# Varying a nanobody against Mini-ribonuclease 3

The target is Mini-ribonuclease 3 from Bacillota, a small enzyme that processes ribosomal RNA. Every structure and binding effect described here is a computational prediction, not a measurement.

Target sequence: MAEFREEILRYFPQEKADIRSYSPLPLAFLGDAVYSLIIRTAVVSRGNRQAAKLHNETKRLVSAKAQAMVGDAIQEILEPEEARIYKRGLNSNPYHHAKNQLLSDYLKATALETLCGYLYLQDQNERLLGLIREGMERAGLVD

Starting nanobody: QVQLQESGGGLVQPGGSLRLSCAASGTNSRLFYMGWYRQAPGKERELVASISSLGTTKYAESVEGRFTISRDNVKNTLYLQMNSLKPEDTAMYYCRDNIRLSWGQGTQVTVSS

The two are predicted to dock like this:
Amino acid sequence: MAEFREEILRYFPQEKADIRSYSPLPLAFLGDAVYSLIIRTAVVSRGNRQAAKLHNETKRLVSAKAQAMVGDAIQEILEPEEARIYKRGLNSNPYHHAKNQLLSDYLKATALETLCGYLYLQDQNERLLGLIREGMERAGLVD
Amino acid sequence: QVQLQESGGGLVQPGGSLRLSCAASGTNSRLFYMGWYRQAPGKERELVASISSLGTTKYAESVEGRFTISRDNVKNTLYLQMNSLKPEDTAMYYCRDNIRLSWGQGTQVTVSS
């Protein structure tokens, strides 16, 4: 069965790149969207709700604080390569962060998004989904 | 969190069959992405078979066609049906939760004439 990433690139062909050589921030760029897609899929699938309610629940679960909590919760279950990728994201030089968030939350959120982007580009979707679900459950974010 | 307990190992003749079981227990013992691994004396632990949340299976080349991984989601139990066993299959067999990175204690399989 073809992975969604693979299908996307079949319709939007690009030159092959060595994903292992990617910098953390490009990976986090993609990982932000990947994480949000997972959350929005779960939230919208709860039922036909008013848009404001969907946005509010999604905003809470994709916030830097929520992502930081998920990242913290999965540390002991990361493989060595995943831990290295997460750490590289954590040590990145961020462009900026929102005025109302802790710098530590922003850095941890970037680290989680870096890991999400990496796993998605590697077609490790079972691992990605499992880690996010387990992290959210351990962090008390699962409804 | 999840605790894994293997059973079903033993001594068997070449060409024989065994069925390994891995019972999951503890808080949040639901199984998603699971695997069977084995380690022969003096060798590194290797993947034997894995099964995804959707039931997609993957096998090591050395066991393909002879071993079958399956899962009972009601009992939270993972299985490995091993047919046409060879002396090369002699190893300690381990169940692993590939999300939580949890291992069972292992069960010995010995294939000898």
């Amino acid at each position: 069965m073809a992975e969604f990433r693979e299908e996307i690139l079949r319709y939007f062909p690009q030159e092959k790149a060595d994903i292992r050589s990617y910098s953390p921030l490009p990976l986090a760029f993609l990982g932000d969207a990947v994480y949000s897609l997972i959350i929005r899929t779960a939230v919208v699938s709860r039922g036909n709700r008013q848009a404001a309610k969907l946005h509010n629940e999604t905003k809470r679960l994709v916030s830097a604080k929520a992502q930081a909590m998920v990242g913290d919760a999965i540390q002991e279950i990361l493989e060595p390569e995943e831990a290295r990728i997460y750490k590289r994201g954590l040590n990145s030089n961020p462009y900026h962060h929102a005025k109302n968030q802790l710098l530590s939350d922003y850095l941890k959120a970037t680290a989680l998004e870096t890991l999400c982007g990496y796993l998605y580009l590697q077609d490790q979707n079972e691992r990605l989904l499992g880690l996010i679900r387990e992290g959210m459950e351990r962090a008390g974010l699962v409804d | 969190q999840v605790q894994l307990q293997e059973s079903g190992g033993g001594l068997v003749q070449p060409g024989g069959s065994l069925r390994l079981s891995c019972a999951a227990s503890g808080t949040n013992s639901r199984l998603f992405y699971m695997g069977w691994y084995r380690q022969a004396p003096g060798k590194e632990r290797e993947l034997v078979a894995s099964i995804s949340s959707l039931g997609t299976t993957k096998y090591a080349e050395s066991v393909e066609g002879r071993f079958t991984i399956s899962r009972d989601n009601v009992k939270n139990t993972l299985y490995l049906q091993m047919n046409s066993l060879k002396p090369e299959d002699t190893a300690m067999y381990y169940c692993r939760d590939n999300i939580r990175l949890s291992w069972g204690q292992g069960t010995q399989v010995t294939v000898s004439s």

Numbering is sequential along each chain, with no antibody scheme. The site centres on a helical stretch of the target from E126 to R138, rich in glutamate and arginine, and on the loop residues I77, L78 and E79.

The binder's CDR3 spans both parts. Its N98 and I99 make backbone hydrogen bonds with target R127, I99 rests on G130, R100 forms a salt bridge with E134, and L101 lies against I77, E79 and R127. In CDR1, N28 hydrogen-bonds to target E137, R30 sits near R133, and Y33 leans on E126. In CDR2, S53 hydrogen-bonds to that same E126. Each variant is compared with its parent, the best design so far.

## S53P/I99L

With S53P/I99L, the modelled interface deteriorates. The parent's S53 holds target E126 through both backbone and side chain, and proline has neither an amide hydrogen nor a hydroxyl to offer. Leucine also reshapes the side chain over target G130. The variant cannot be placed reliably, so either change could be responsible.

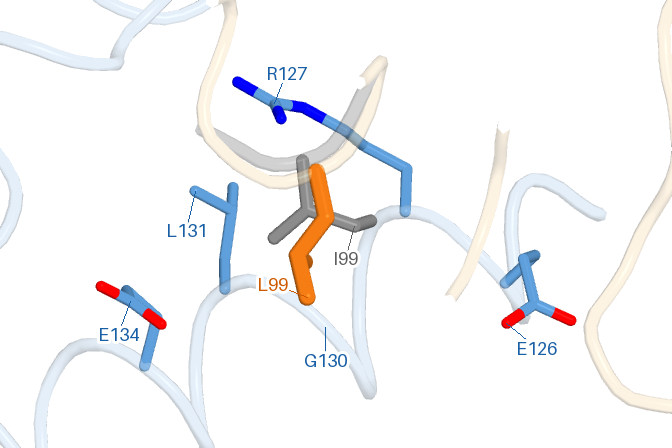
Binder I99L overlaid on the parent's pose near target E126, R127, G130 and E134, with the old side chain gray, the new one orange and target residues blue. These views use one predicted model apiece and draw its polar contacts as dashes; the text follows the consensus of the predictions, so the two can differ.

## L101R

L101R makes the nanobody less likely to bind, by the model, and leaves its position uncertain. Arginine might seem a partner for target E79, but the leucine it replaces also touches I77 and R127. A positive charge probably fits poorly between that hydrophobic side chain and another arginine.

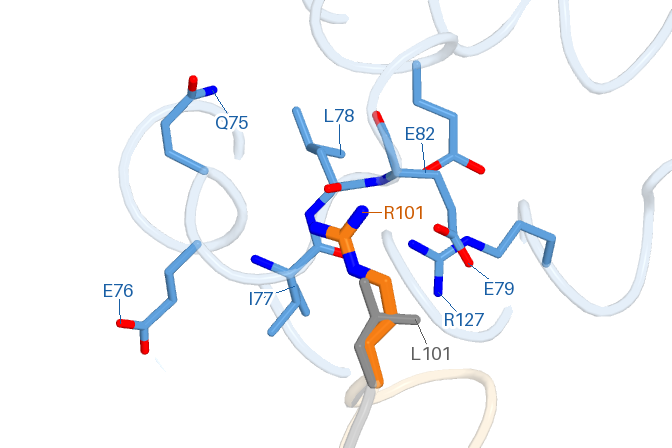
Binder L101R on the parent's pose, beside target I77, L78, E79 and R127.

## F32L/Y33W

F32L/Y33W leaves the modelled interface about as good as before, and the parent stays. In CDR1, F32 only grazes target E126, whereas L32 settles against I77. Meanwhile Y33's packing on E126 gives way to a glancing contact between W33 and target E134. The gain and loss may cancel.

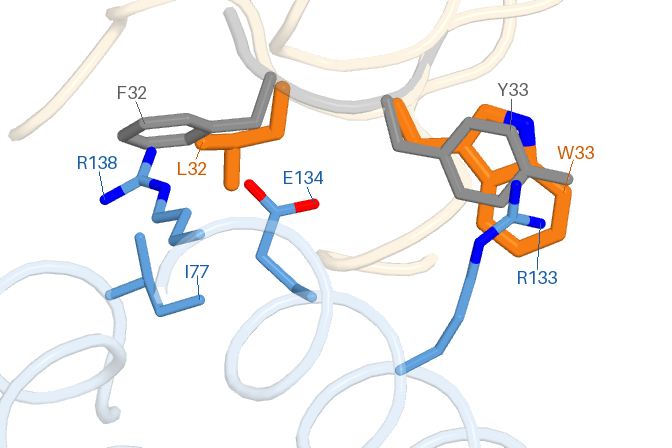
Binder F32L/Y33W near target I77, R133, E134 and R138, with the parent overlaid on the variant's pose.

## N28D/R30K

The modelled interface worsens with N28D/R30K, and no dependable pose emerges. Aspartate puts a negative charge where N28 bonded to target E137, which suggests repulsion. Lysine retains the positive charge that R30 held near target R133. Their effects cannot be separated here.

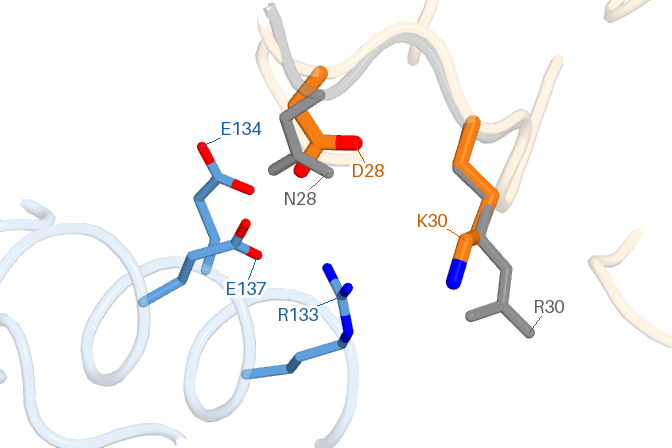
Binder N28D/R30K on the parent's pose, near target R133, E134 and E137.

## S53V

S53V alone lowers the predicted likelihood of binding. Valine replaces the hydroxyl that bonds to target E126 with a branched, nonpolar group. The variant's placement is unresolved, but a greasy side chain is plausibly a poor neighbour for this carboxylate.

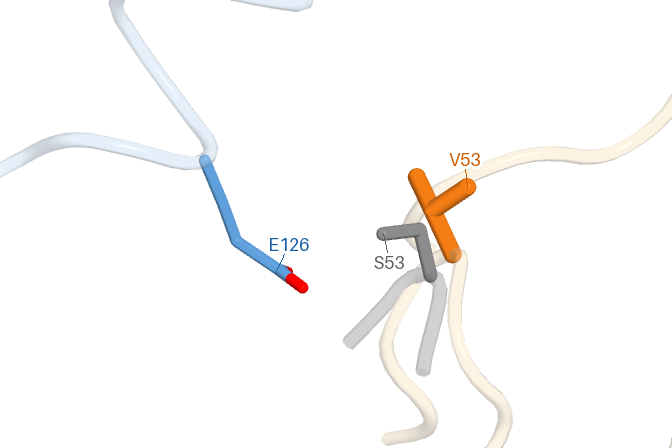
Binder S53V beside target E126.

## R100Y

By the model, R100Y is less likely to bind than the parent. R100 both lies along target E134 and pairs with its charge. Tyrosine could supply packing but no salt bridge, which may be why the variant finds no convincing pose.

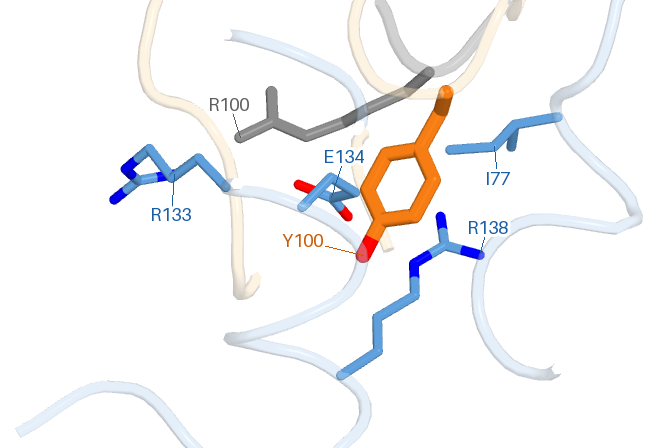
Binder R100Y on the parent's pose, among target I77, R133, E134 and R138.

## S53L/L54F/I99Y

Together, S53L/L54F/I99Y degrade the modelled interface. Leucine removes the hydroxyl facing target E126, and tyrosine may be too bulky where I99 meets the helix at G130. The parent's L54, in CDR2, has no consistent contact to lose. Without a reliable pose, these explanations remain tentative.

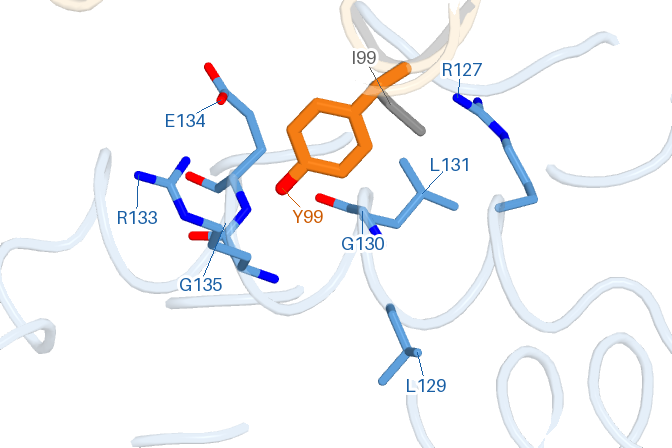
Binder I99Y on the parent's pose, against target R127, G130, L131 and E134.

## S53L/N98D

Binding becomes less likely, by the model, with S53L/N98D. Position 53 again loses its polar side chain. Aspartate at 98 could in principle keep the backbone bond to target R127, but it adds negative charge near a site with many glutamates. The pose is uncertain, and neither change is isolated.

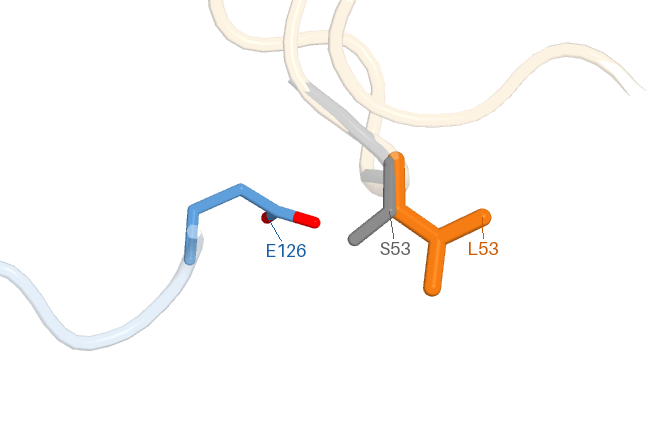
Binder S53L on the parent's pose, next to target E126.

## F32R/S52G/T56E

The modelled interface improves with F32R/S52G/T56E, and this variant becomes the parent. Where F32 brushed target E126, R32 forms a salt bridge with E137, despite approaching the like-charged R133. In CDR2, position 52 still only skims E126, and 56 has no persistent contact before or after.

Binder Y33 also gains packing on target R127, and I99 on E134. The new salt bridge is a plausible cause of the improvement, though all three changes arrive together.

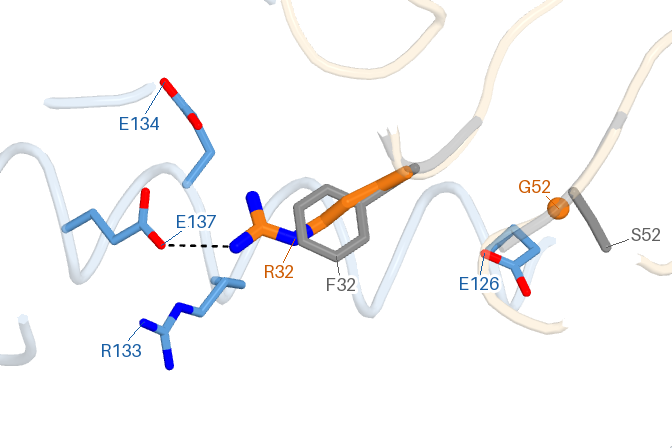
Binder F32R/S52G with target E126, R133, E134 and E137.

## R96Y/L101A

R96Y/L101A makes the modelled interface deteriorate sharply. In the parent, these CDR3 residues hold the target loop: R96 pairs with E79, and L101 nestles against I77, L78 and E79. The variant has no trustworthy pose, probably because it gives up both the charge and most of the hydrophobic surface used there.

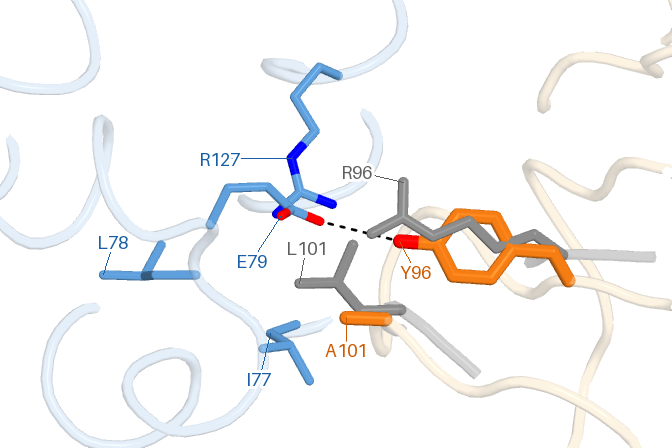
Binder R96Y/L101A at target I77, L78, E79 and R127.

## Y33F/I99V/L101V

The Y33F/I99V/L101V variant is less likely to bind, by the model. Each change trims a binder residue used in packing: Y33 on target E126 and R127, I99 on G130 and E134, and L101 on the loop. No clear pose results, suggesting that even conservative trimming loosens the fit at one or more of these positions.

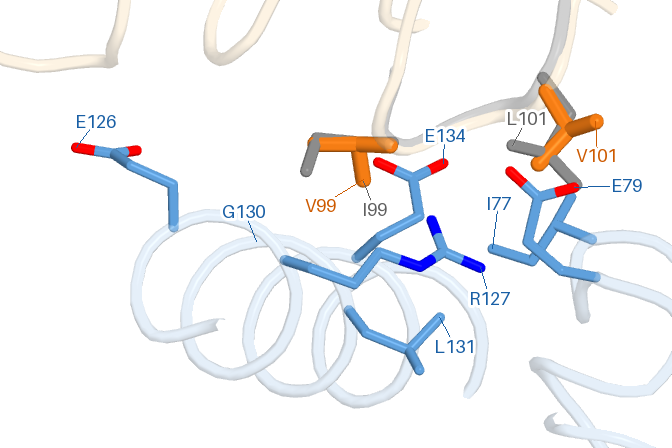
Binder I99V/L101V near target I77, E79, R127, G130 and E134.

## S53N/L54V

S53N/L54V improves the modelled interface and is carried forward. N53 keeps the backbone hydrogen bond to target E126 but loses serine's additional bond, and V54 gives up L54's faint touch on E126. These contacts do not explain the gain, although they show that the hydroxyl is dispensable in this setting.

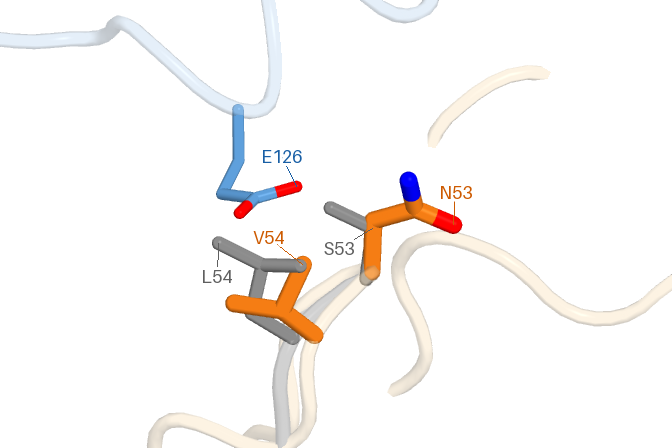
Binder S53N/L54V beside target E126.

## N28Y/I99F/R100M

With N28Y/I99F/R100M, predicted binding becomes far less likely. The changes threaten N28's hydrogen bond to target E137, I99's fit over G130 and E134, and R100's salt bridge to E134. Crowding and lost charge may both contribute, but the variant cannot be positioned with confidence.

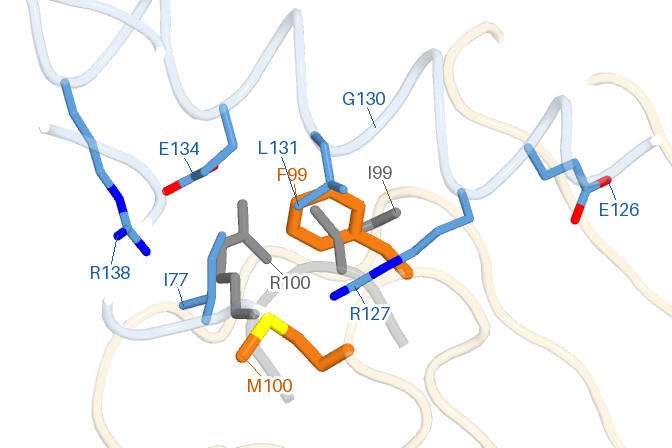
Binder I99F/R100M among target R127, G130, E134 and R138.

## N53D

The single change N53D causes a large deterioration in the modelled interface, leaving no settled pose. Aspartate is nearly the same shape as asparagine but is negatively charged. Because the parent's backbone bonds to target E126 here, repulsion between carboxylates is the likely reason.

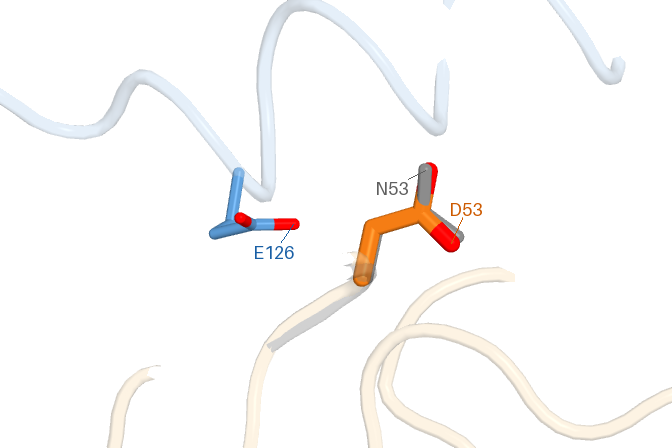
Binder N53D on the parent's pose, facing target E126.

## N28K/N53R

N28K/N53R yields a poorer modelled interface. R53 preserves the backbone bond to target E126, while K28 loses the hydrogen bond to E137 and finds no lasting replacement. Binder R32 gains a salt bridge with target E134, and I99 gains packing on R127, yet these do not compensate. The lost bond or the bulk at 53 could be at fault.

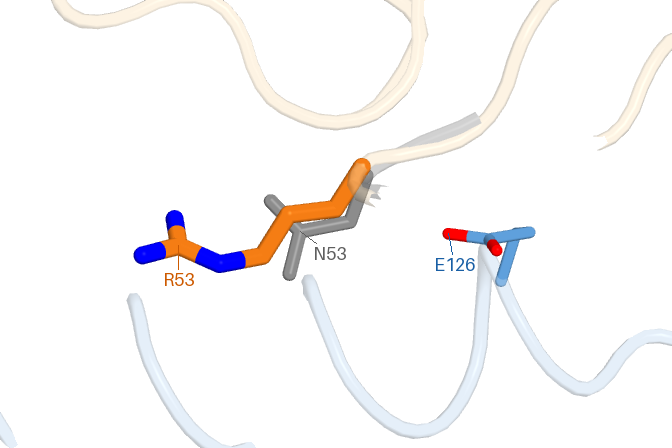
Binder N53R beside target E126.

## E56R

E56R makes the nanobody more likely to bind, by the model, and is kept. In the current parent, E56 lies against target E126, acid beside acid. R56 instead reaches the target's N-terminus, hydrogen-bonding to the backbone of M1 and forming a salt bridge with E3. The charge reversal probably helps both by relieving repulsion and by adding an attachment point.

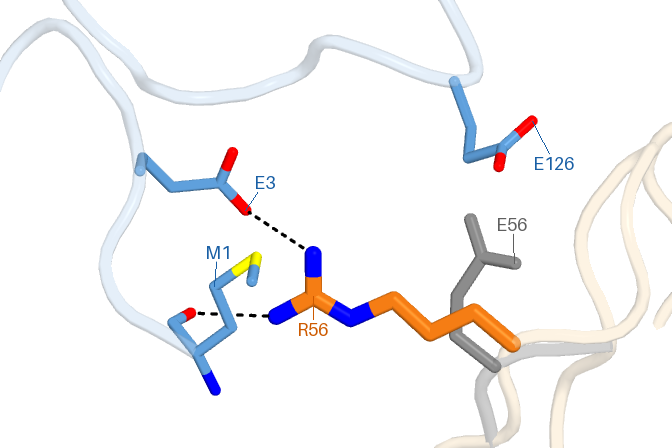
Binder E56R with target M1, E3 and E126.

## R32A/N98Q/I99M

The modelled interface deteriorates greatly with R32A/N98Q/I99M. Alanine cannot maintain R32's salt bridge to target E137. The other changes lengthen the two side chains whose backbones bond to R127, and may disturb the fit at G130 and E134. With no reliable pose, each change's share is unknown.

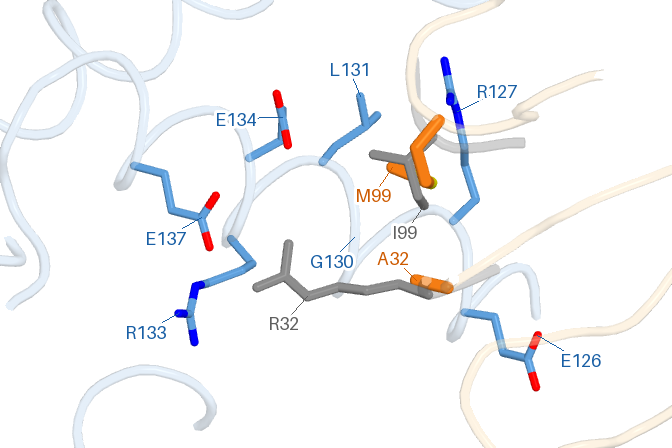
Binder R32A/I99M near target R127, G130, R133, E134 and E137.

## The resulting design

The best design carries F32R/S52G/S53N/L54V/T56R relative to the start. By the model, it is far more likely to bind than the starting nanobody, though confidence in its interface is moderate.

Final sequence: QVQLQESGGGLVQPGGSLRLSCAASGTNSRLRYMGWYRQAPGKERELVASIGNVGRTKYAESVEGRFTISRDNVKNTLYLQMNSLKPEDTAMYYCRDNIRLSWGQGTQVTVSS

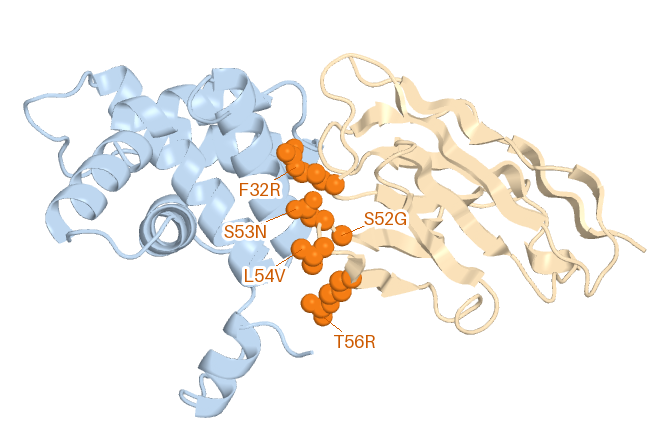
The whole final complex, with the target pale blue, the binder pale orange and side chains that differ from the start as orange spheres.

## What this target wants from a binder

The predictions favor arginines placed to meet the target's glutamates: binder R32 with E137, R56 with E3, R96 with E79 and R100 with E134. Single changes support R56 and R100 directly, while the evidence for the other two comes from combinations. Positive charge needs the appropriate location, as L101R and N28K/N53R both fare worse.

They also favor keeping the CDR3 core, with N98 and I99 bonded through their backbones to target R127, isoleucine over G130, and leucine at 101 against the I77 to E79 loop. Every variant that replaces I99 does worse, though always alongside other changes. In CDR1, Y33 supplies packing on target E126 and R127, and no variant replacing N28 helps.

Beside target E126, the model prefers a small, neutral, polar residue at binder position 53, either asparagine or serine. The things to avoid are aspartate or nonpolar side chains there, an acid at 56, and combinations that shrink or enlarge the CDR3 packing residues.